The binding site on signal recognition particle 19 kDa protein from a Candidatus Bathyarchaeota archaeon posed a mixed chemical problem. Flexible, positively charged lysines and arginines surrounded a strip of oily and aromatic side chains, and loops left backbone groups open to hydrogen bonding. A binder had to cover the oily parts without stranding the polar ones.

Target sequence: MADRVLKRPGKALIWPVNIDLTKTAGQGRKIRRELCVATPKLQEISRAAESLGLEYEVHKDASRPNSWWDKTGYIIVDKRHNSKRKILEMLASEIKRLRSA

Starting binder, a 78-residue minibinder: SARAEAKAELRRRILERYERGEEPAYFIMRVFNEVMKEAKEEGNEELIRAYQEIFAILDASDEDPPANNLEEVLEVLQ

Predicted starting complex, target first:
Amino acid sequence: MADRVLKRPGKALIWPVNIDLTKTAGQGRKIRRELCVATPKLQEISRAAESLGLEYEVHKDASRPNSWWDKTGYIIVDKRHNSKRKILEMLASEIKRLRSA
Amino acid sequence: SARAEAKAELRRRILERYERGEEPAYFIMRVFNEVMKEAKEEGNEELIRAYQEIFAILDASDEDPPANNLEEVLEVLQ
């Protein structure tokens, strides 16, 4: 109990801004705009995670500290064998697919 | 300083939750939201900015964001 590991491998915290083509890197975008989607909603991200078979948890009504007025929420995803960047690309790609279906 | 105050408060809350058995991946961002809410309610713009600066440092190290790497978080909060 006292020796619990401080480092937690395998999870990523995903904000909508991370894949939002309308945002700058300084605002929180983490992949290239061409890979992003416009104004992604939290529900679209969670649906994409579900569709891809990712294990995830939704955290509604939370804000990034640098945009505290905007309660976008976030998800926490099990990365498994992927980098965070790869997870972001997969989520954005799946949202594009779901929007066009 | 406001930054030293912010680091101390974040460290205190994070360690309290960790010692209680809560999982860092799920509580670190909630702690940030708590302290930001309190600073906003007090109108403490210096403390708000300090929390934002600390968050920006953690967010920049981006393969394992703050929620997933407590060791990195605690190192920043020294």

All structures and effects on binding here were a model's plausible guesses, not measurements. Each variant was built on the current lead, the best design up to that point, and every edit was to the binder.

## Variant 1: N68I

N68, in a binder loop, hydrogen-bonded to the backbone of target R8 and K11. Introduced into this binder, N68I was a large predicted setback. The isoleucine lay against target P9, K11, A12 and L13, but the hydrogen bonds vanished and the binder shifted. Oily contact apparently could not replace polar anchoring.

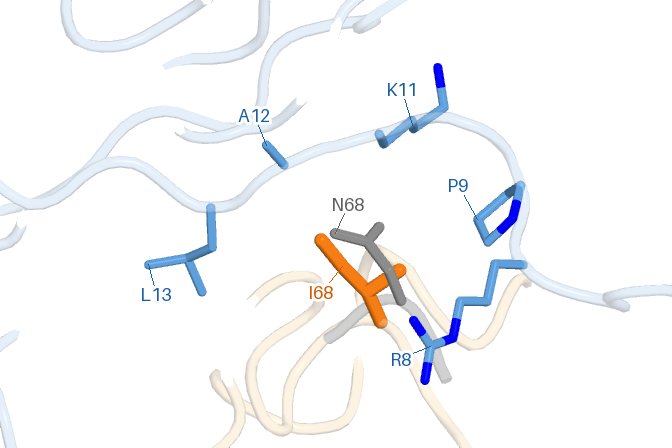
N68I near target R8, P9 and K11, with the old side chain gray, the new one orange and target residues blue. In every panel, a dashed line is a polar contact in that particular model; the description keeps to bonds found in a majority of the models.

## Variant 2: F55L

Consider F55L, which shrank a helix 3 residue resting on target R64 and P65. It sharply worsened predicted binding, and the model could no longer place the binder reliably. A flat aromatic ring probably suited proline and arginine better than a branched side chain did.

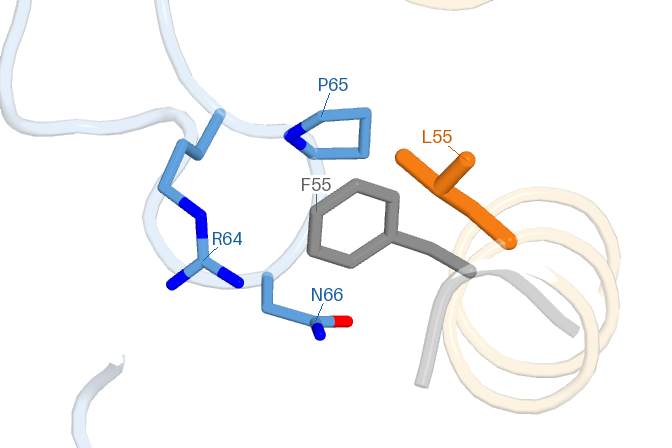
F55L beside target R64, P65 and N66.

## Variant 3: I28V, R30P, N69D

In helix 2, I28 made no consistent contact and R30 grazed target Y74, while loop residue N69 brushed target K7. With all three edits, the design was likely a much better binder, and it became the current lead. V28 and P30 stayed peripheral, but D69 formed a salt bridge with target K7. That charge pair was the most visible explanation, though the edits' shares could not be separated.

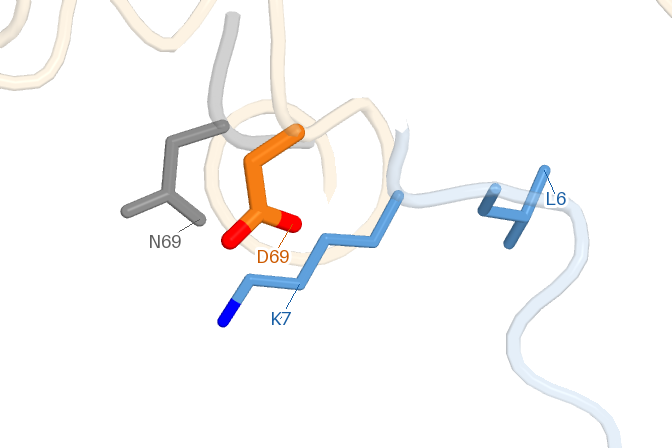
N69D beside target L6 and K7.

## Variant 4: K40S, F55N, D64F

K40 in helix 2 lay against target W68, and F55 covered target R64, P65 and N66. Loop residue D64 bonded to target L13's backbone and paired with target K84. Together, the edits were a severe predicted setback, leaving no dependable complex. Losing the F55 ring may have been enough, but all three removed contacts.

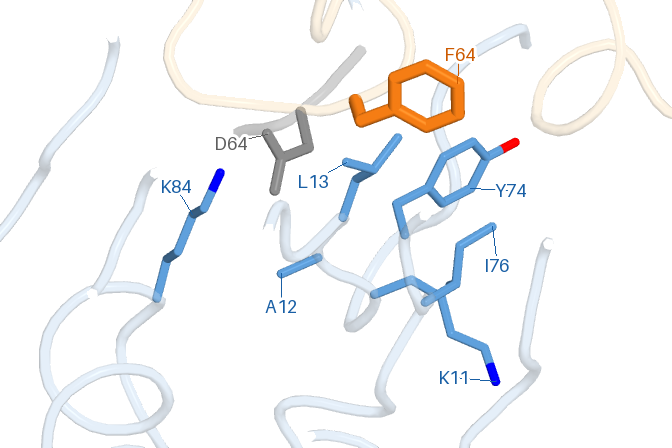
D64F near target L13 and K84.

## Variant 5: Q52R

Q52 in helix 3 hydrogen-bonded to target P65's backbone and touched target N66. Modelled binding fell steeply with Q52R. The arginine still reached target N66 but lost the hydrogen bond, suggesting that glutamine's shorter, neutral side chain fitted this loop better.

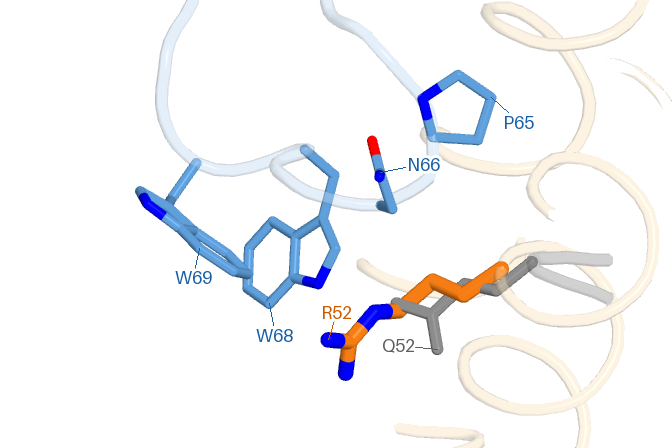
Q52R beside target P65, N66 and W68.

## Variant 6: P24T, D69L, L74M

Loop residue P24 grazed target R8, D69 paired with target K7, and L74 in helix 4 had no lasting contact. This trio likely made a far poorer binder than the current lead, with no trustworthy placement. Leucine could not keep the salt bridge, which was one possible cause.

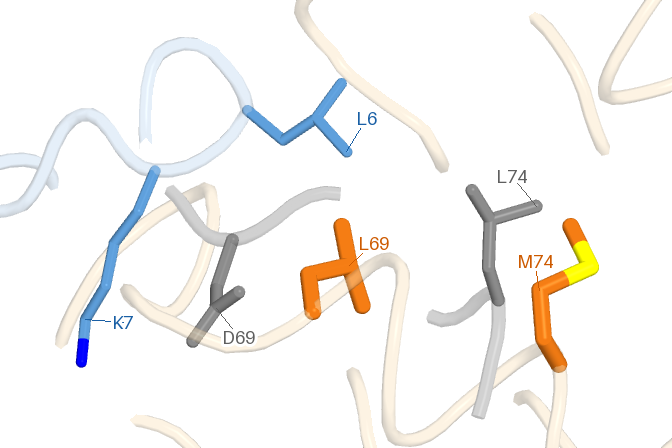
D69L and L74M near target L6 and K7, laid onto the earlier design's pose.

## Variant 7: L70T, L74Y

L70 in helix 4 shared a backbone hydrogen bond with target L6, while L74 had no regular partner. The pair of edits was a major setback for predicted binding. Neither new residue held on to the target. Threonine branches close to the backbone and may have disturbed that bond, though the bulky tyrosine could also have contributed.

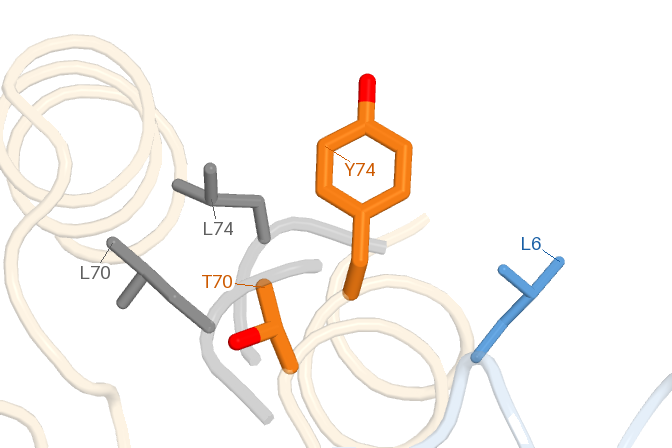
L70T and L74Y near target L6.

## Variant 8: P24Y, Q52K

Consider P24Y with Q52K, replacing a light touch on target R8 and the hydrogen bond to target P65. Predicted binding worsened greatly, and the binder's position became uncertain. The result fitted a dislike of long, positive side chains at position 52, but P24Y shared the suspicion.

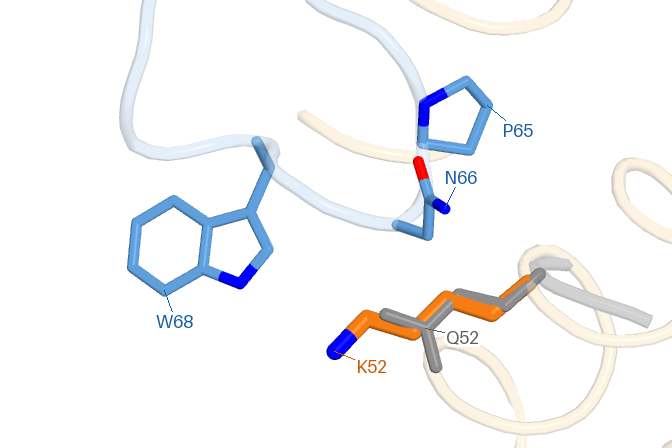
Q52K near target P65, N66 and W68.

## Variant 9: I14L, P66F

I14 in helix 1 made no consistent target contact, and loop residue P66 skimmed target L13. With both edits, the design was likely a better binder, and it became the current lead. L14 stayed out of the interface, F66 still only skimmed target L13, and binder M29 lost touch with target P65. The contacts did not explain the gain.

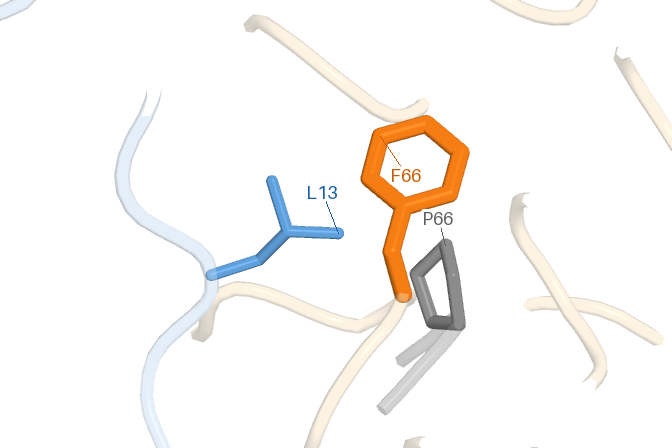
P66F beside target L13.

## Variant 10: E22P, L70V

Loop residue E22 had no regular partner, whereas L70 both touched target L6 and bonded to its backbone. These edits were a large predicted setback. V70 let go of target L6, as did binder Y18, and binder E23 lost its salt bridge to target R8. Valine branches like threonine and may have fitted as poorly, or proline may have distorted the loop carrying E23.

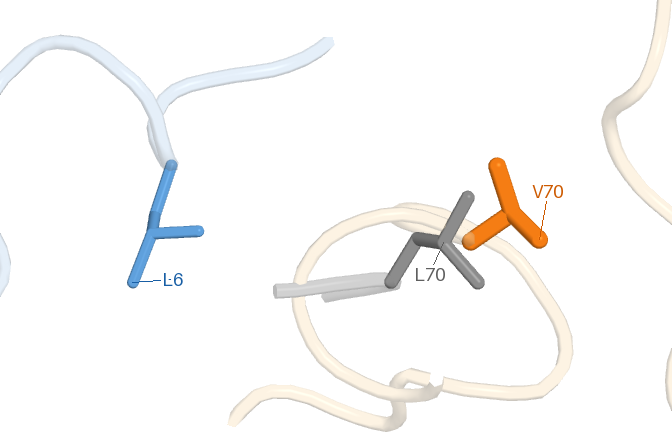
L70V beside target L6.

## Variant 11: Y26D

Y26, just before helix 2, lay across target K11, E57 and I76. Y26D worsened binding in the model. It removed the ring and put a negative charge close to target E57, while binder A25 lost contact with target K11. Lost packing and repulsion probably both mattered.

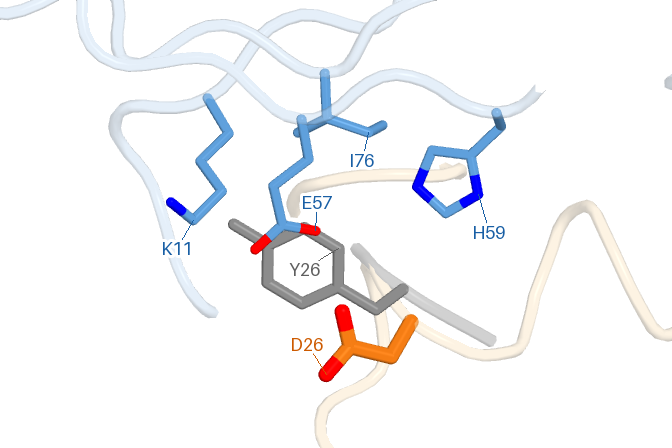
Y26D among target K11, E57, H59 and I76.

## Variant 12: A56K

A56 in helix 3 just brushed target N66. With A56K, the binder was likely on par with the current lead, which was retained. The lysine made equally little contact, although binder N33 gained a touch on target A62. This edge position probably left room for a long side chain.

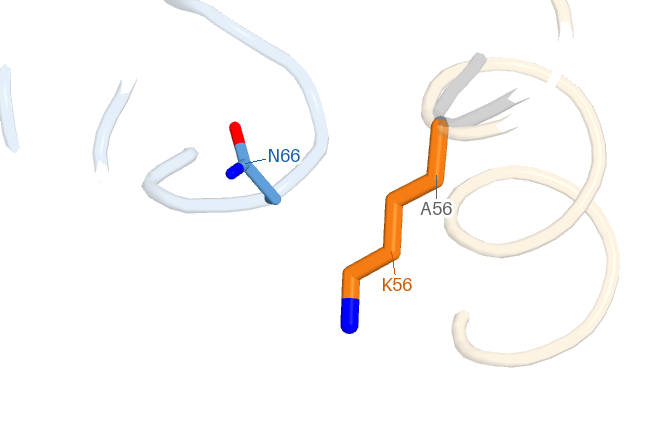
A56K beside target N66.

## Variant 13: A25E, Y26F, M29F

Loop residue A25 touched target K11, Y26 covered target K11, E57 and I76, and M29 in helix 2 nestled against target L13, W15 and Y74. The combination was a heavy predicted setback. E25 made only glancing contacts, F26 kept just target E57, and F29 traded target L13 for P65. Binder D59 also lost its salt bridge to target K30. A rigid ring may have fitted worse than flexible methionine, but no edit was isolated.

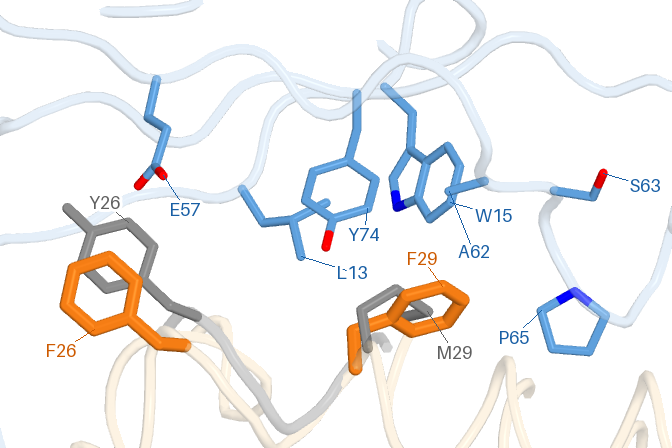
M29F and Y26F near target L13, W15, E57, P65 and Y74.

## Variant 14: M29S, P30Y, N68Y

Consider three edits at once: to M29 on the target's oily patch, to P30 at the fringe of target Y74, and to N68, bonded to the backbone of target R8, G10 and K11. Predicted binding dropped sharply, and no reliable arrangement emerged. Serine offered little oily surface, and tyrosine lacked asparagine's compact amide, so either loss could have been responsible.

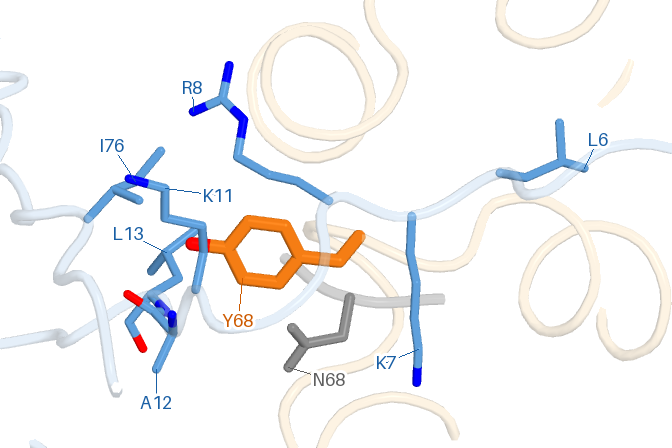
N68Y near target R8, K11, A12 and L13.

## Variant 15: D69F

D69 held the salt bridge with target K7. D69F likely gave a poorer binder than the current lead. The ring settled against target R8 instead, and binder N68 lost its bonds to target R8 and G10. The aspartate thus seemed to supply a charge pair and help position its neighbor.

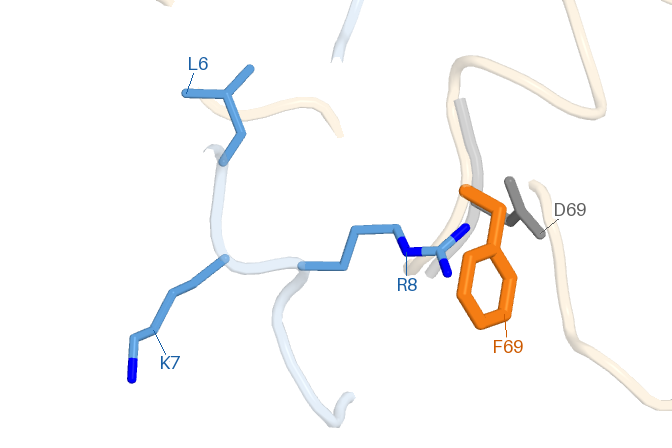
D69F near target L6, K7 and R8.

## Variant 16: E72K

E72 in helix 4 had no consistent target contact. Introduced into this binder, E72K was a predicted improvement and gave the new current lead. The lysine also stayed clear, but binder A25 reached target R8, binder S61 bonded to target K30, and binder D62 paired with target R85. Binder D64 and N68 gave up some contacts. Any benefit was presumably indirect, perhaps a resettling of the loops.

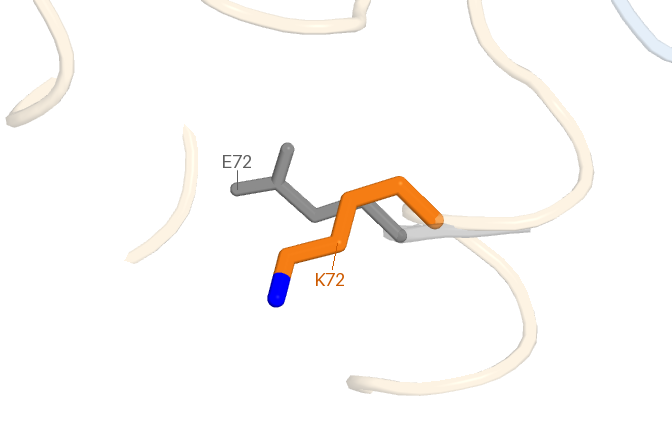
E72K, with no target residue close enough to draw.

## Variant 17: P24E, Y26S, M36R

P24 grazed target V5 and R8, Y26 covered target E57, H59 and I76, and M36 in helix 2 rested on target P65 and W68. These edits greatly worsened modelled binding. E24 formed a salt bridge with target R4, but S26 lost its hold and R36 kept only target W68. Salt bridges from binder E23 and D62 also disappeared. The new charge pair apparently could not offset the losses.

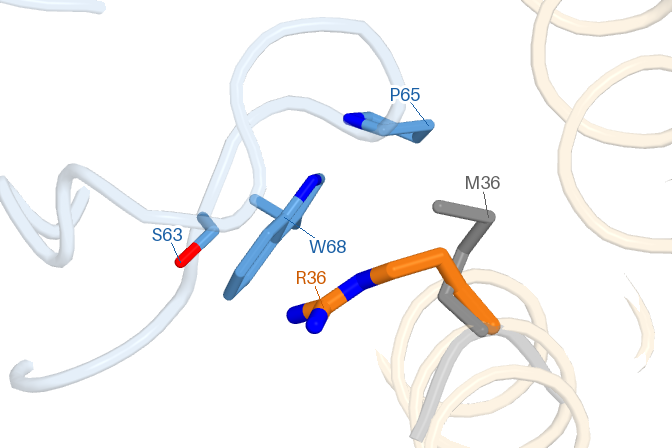
M36R near target S63, P65 and W68.

## Variant 18: F32H, D69N, L70V

F32 in helix 2 sat on target P65, D69 paired with target K7, and L70 gripped target L6. This variant was likely a far poorer binder. H32 still met target P65, but N69 and V70 disengaged, binder E23 left target R8, and the binder moved. Loosening along the target's N-terminal segment seemed the likeliest cause.

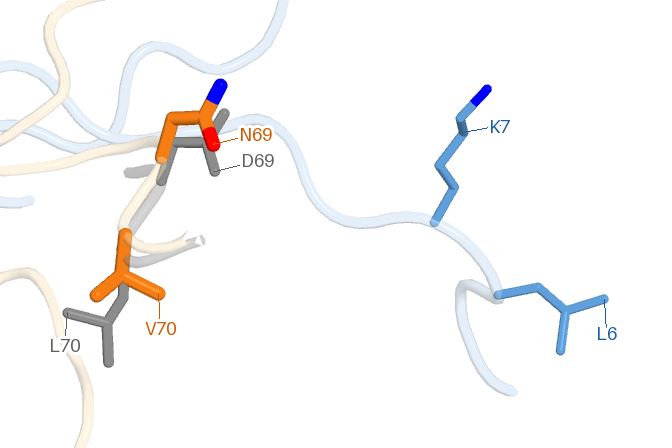
D69N and L70V near target L6 and K7.

## Variant 19: E23R, Y26F

Loop residue E23 formed a salt bridge with target R8, and Y26 spanned target E57, H59 and I76. Together, the edits were a large predicted setback. R23 made no lasting contact, F26 lost target H59, and binder S61 and D62 lost their polar links. Repulsion from target R8 was plausible, though the missing tyrosine hydroxyl may also have counted.

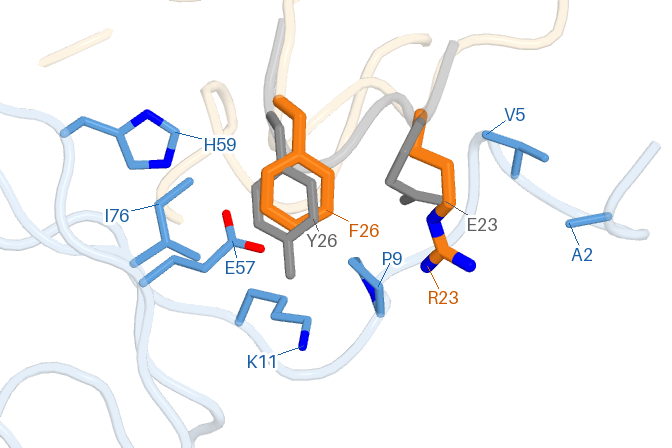
Y26F and E23R near target V5, K11, E57, H59 and I76.

## What the predictions favored

The best design overall was variant 16, carrying I14L, I28V, R30P, P66F, N69D and E72K. It was predicted to bind far better than the start, with a confidently modelled interface.

Final sequence: SARAEAKAELRRRLLERYERGEEPAYFVMPVFNEVMKEAKEEGNEELIRAYQEIFAILDASDEDPFANDLEKVLEVLQ

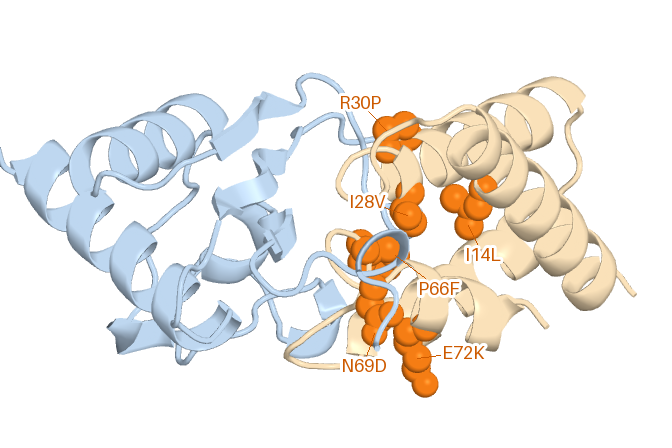
The final complex, with the target pale blue, the binder pale orange and side chains changed from the start as orange spheres.

The predictions favored acidic side chains facing the target's positive rim: binder D69 and E71 at target K7, binder E23 at target R8, and binder D59, D62, E63 and D64 around target K30, R64, K79, K84 and R85. Of these, only D69 was tested alone. They also favored neutral amides against exposed backbone, with binder N68 at target R8 and K11, and binder Q52 at target P65.

Aromatic rings were preferred at binder F55, over target R64 and P65, and at binder Y26, over target E57, H59 and I76. Binder M29, F32 and M36 covered the target's oily strip, and binder L70 held target L6, though these were edited only in combinations.

The models argued against replacing those amides with oily or positive side chains, shrinking the rings, putting an acid beside target E57, or removing the acid facing target K7. More tentatively, they disfavored threonine or valine at binder position 70.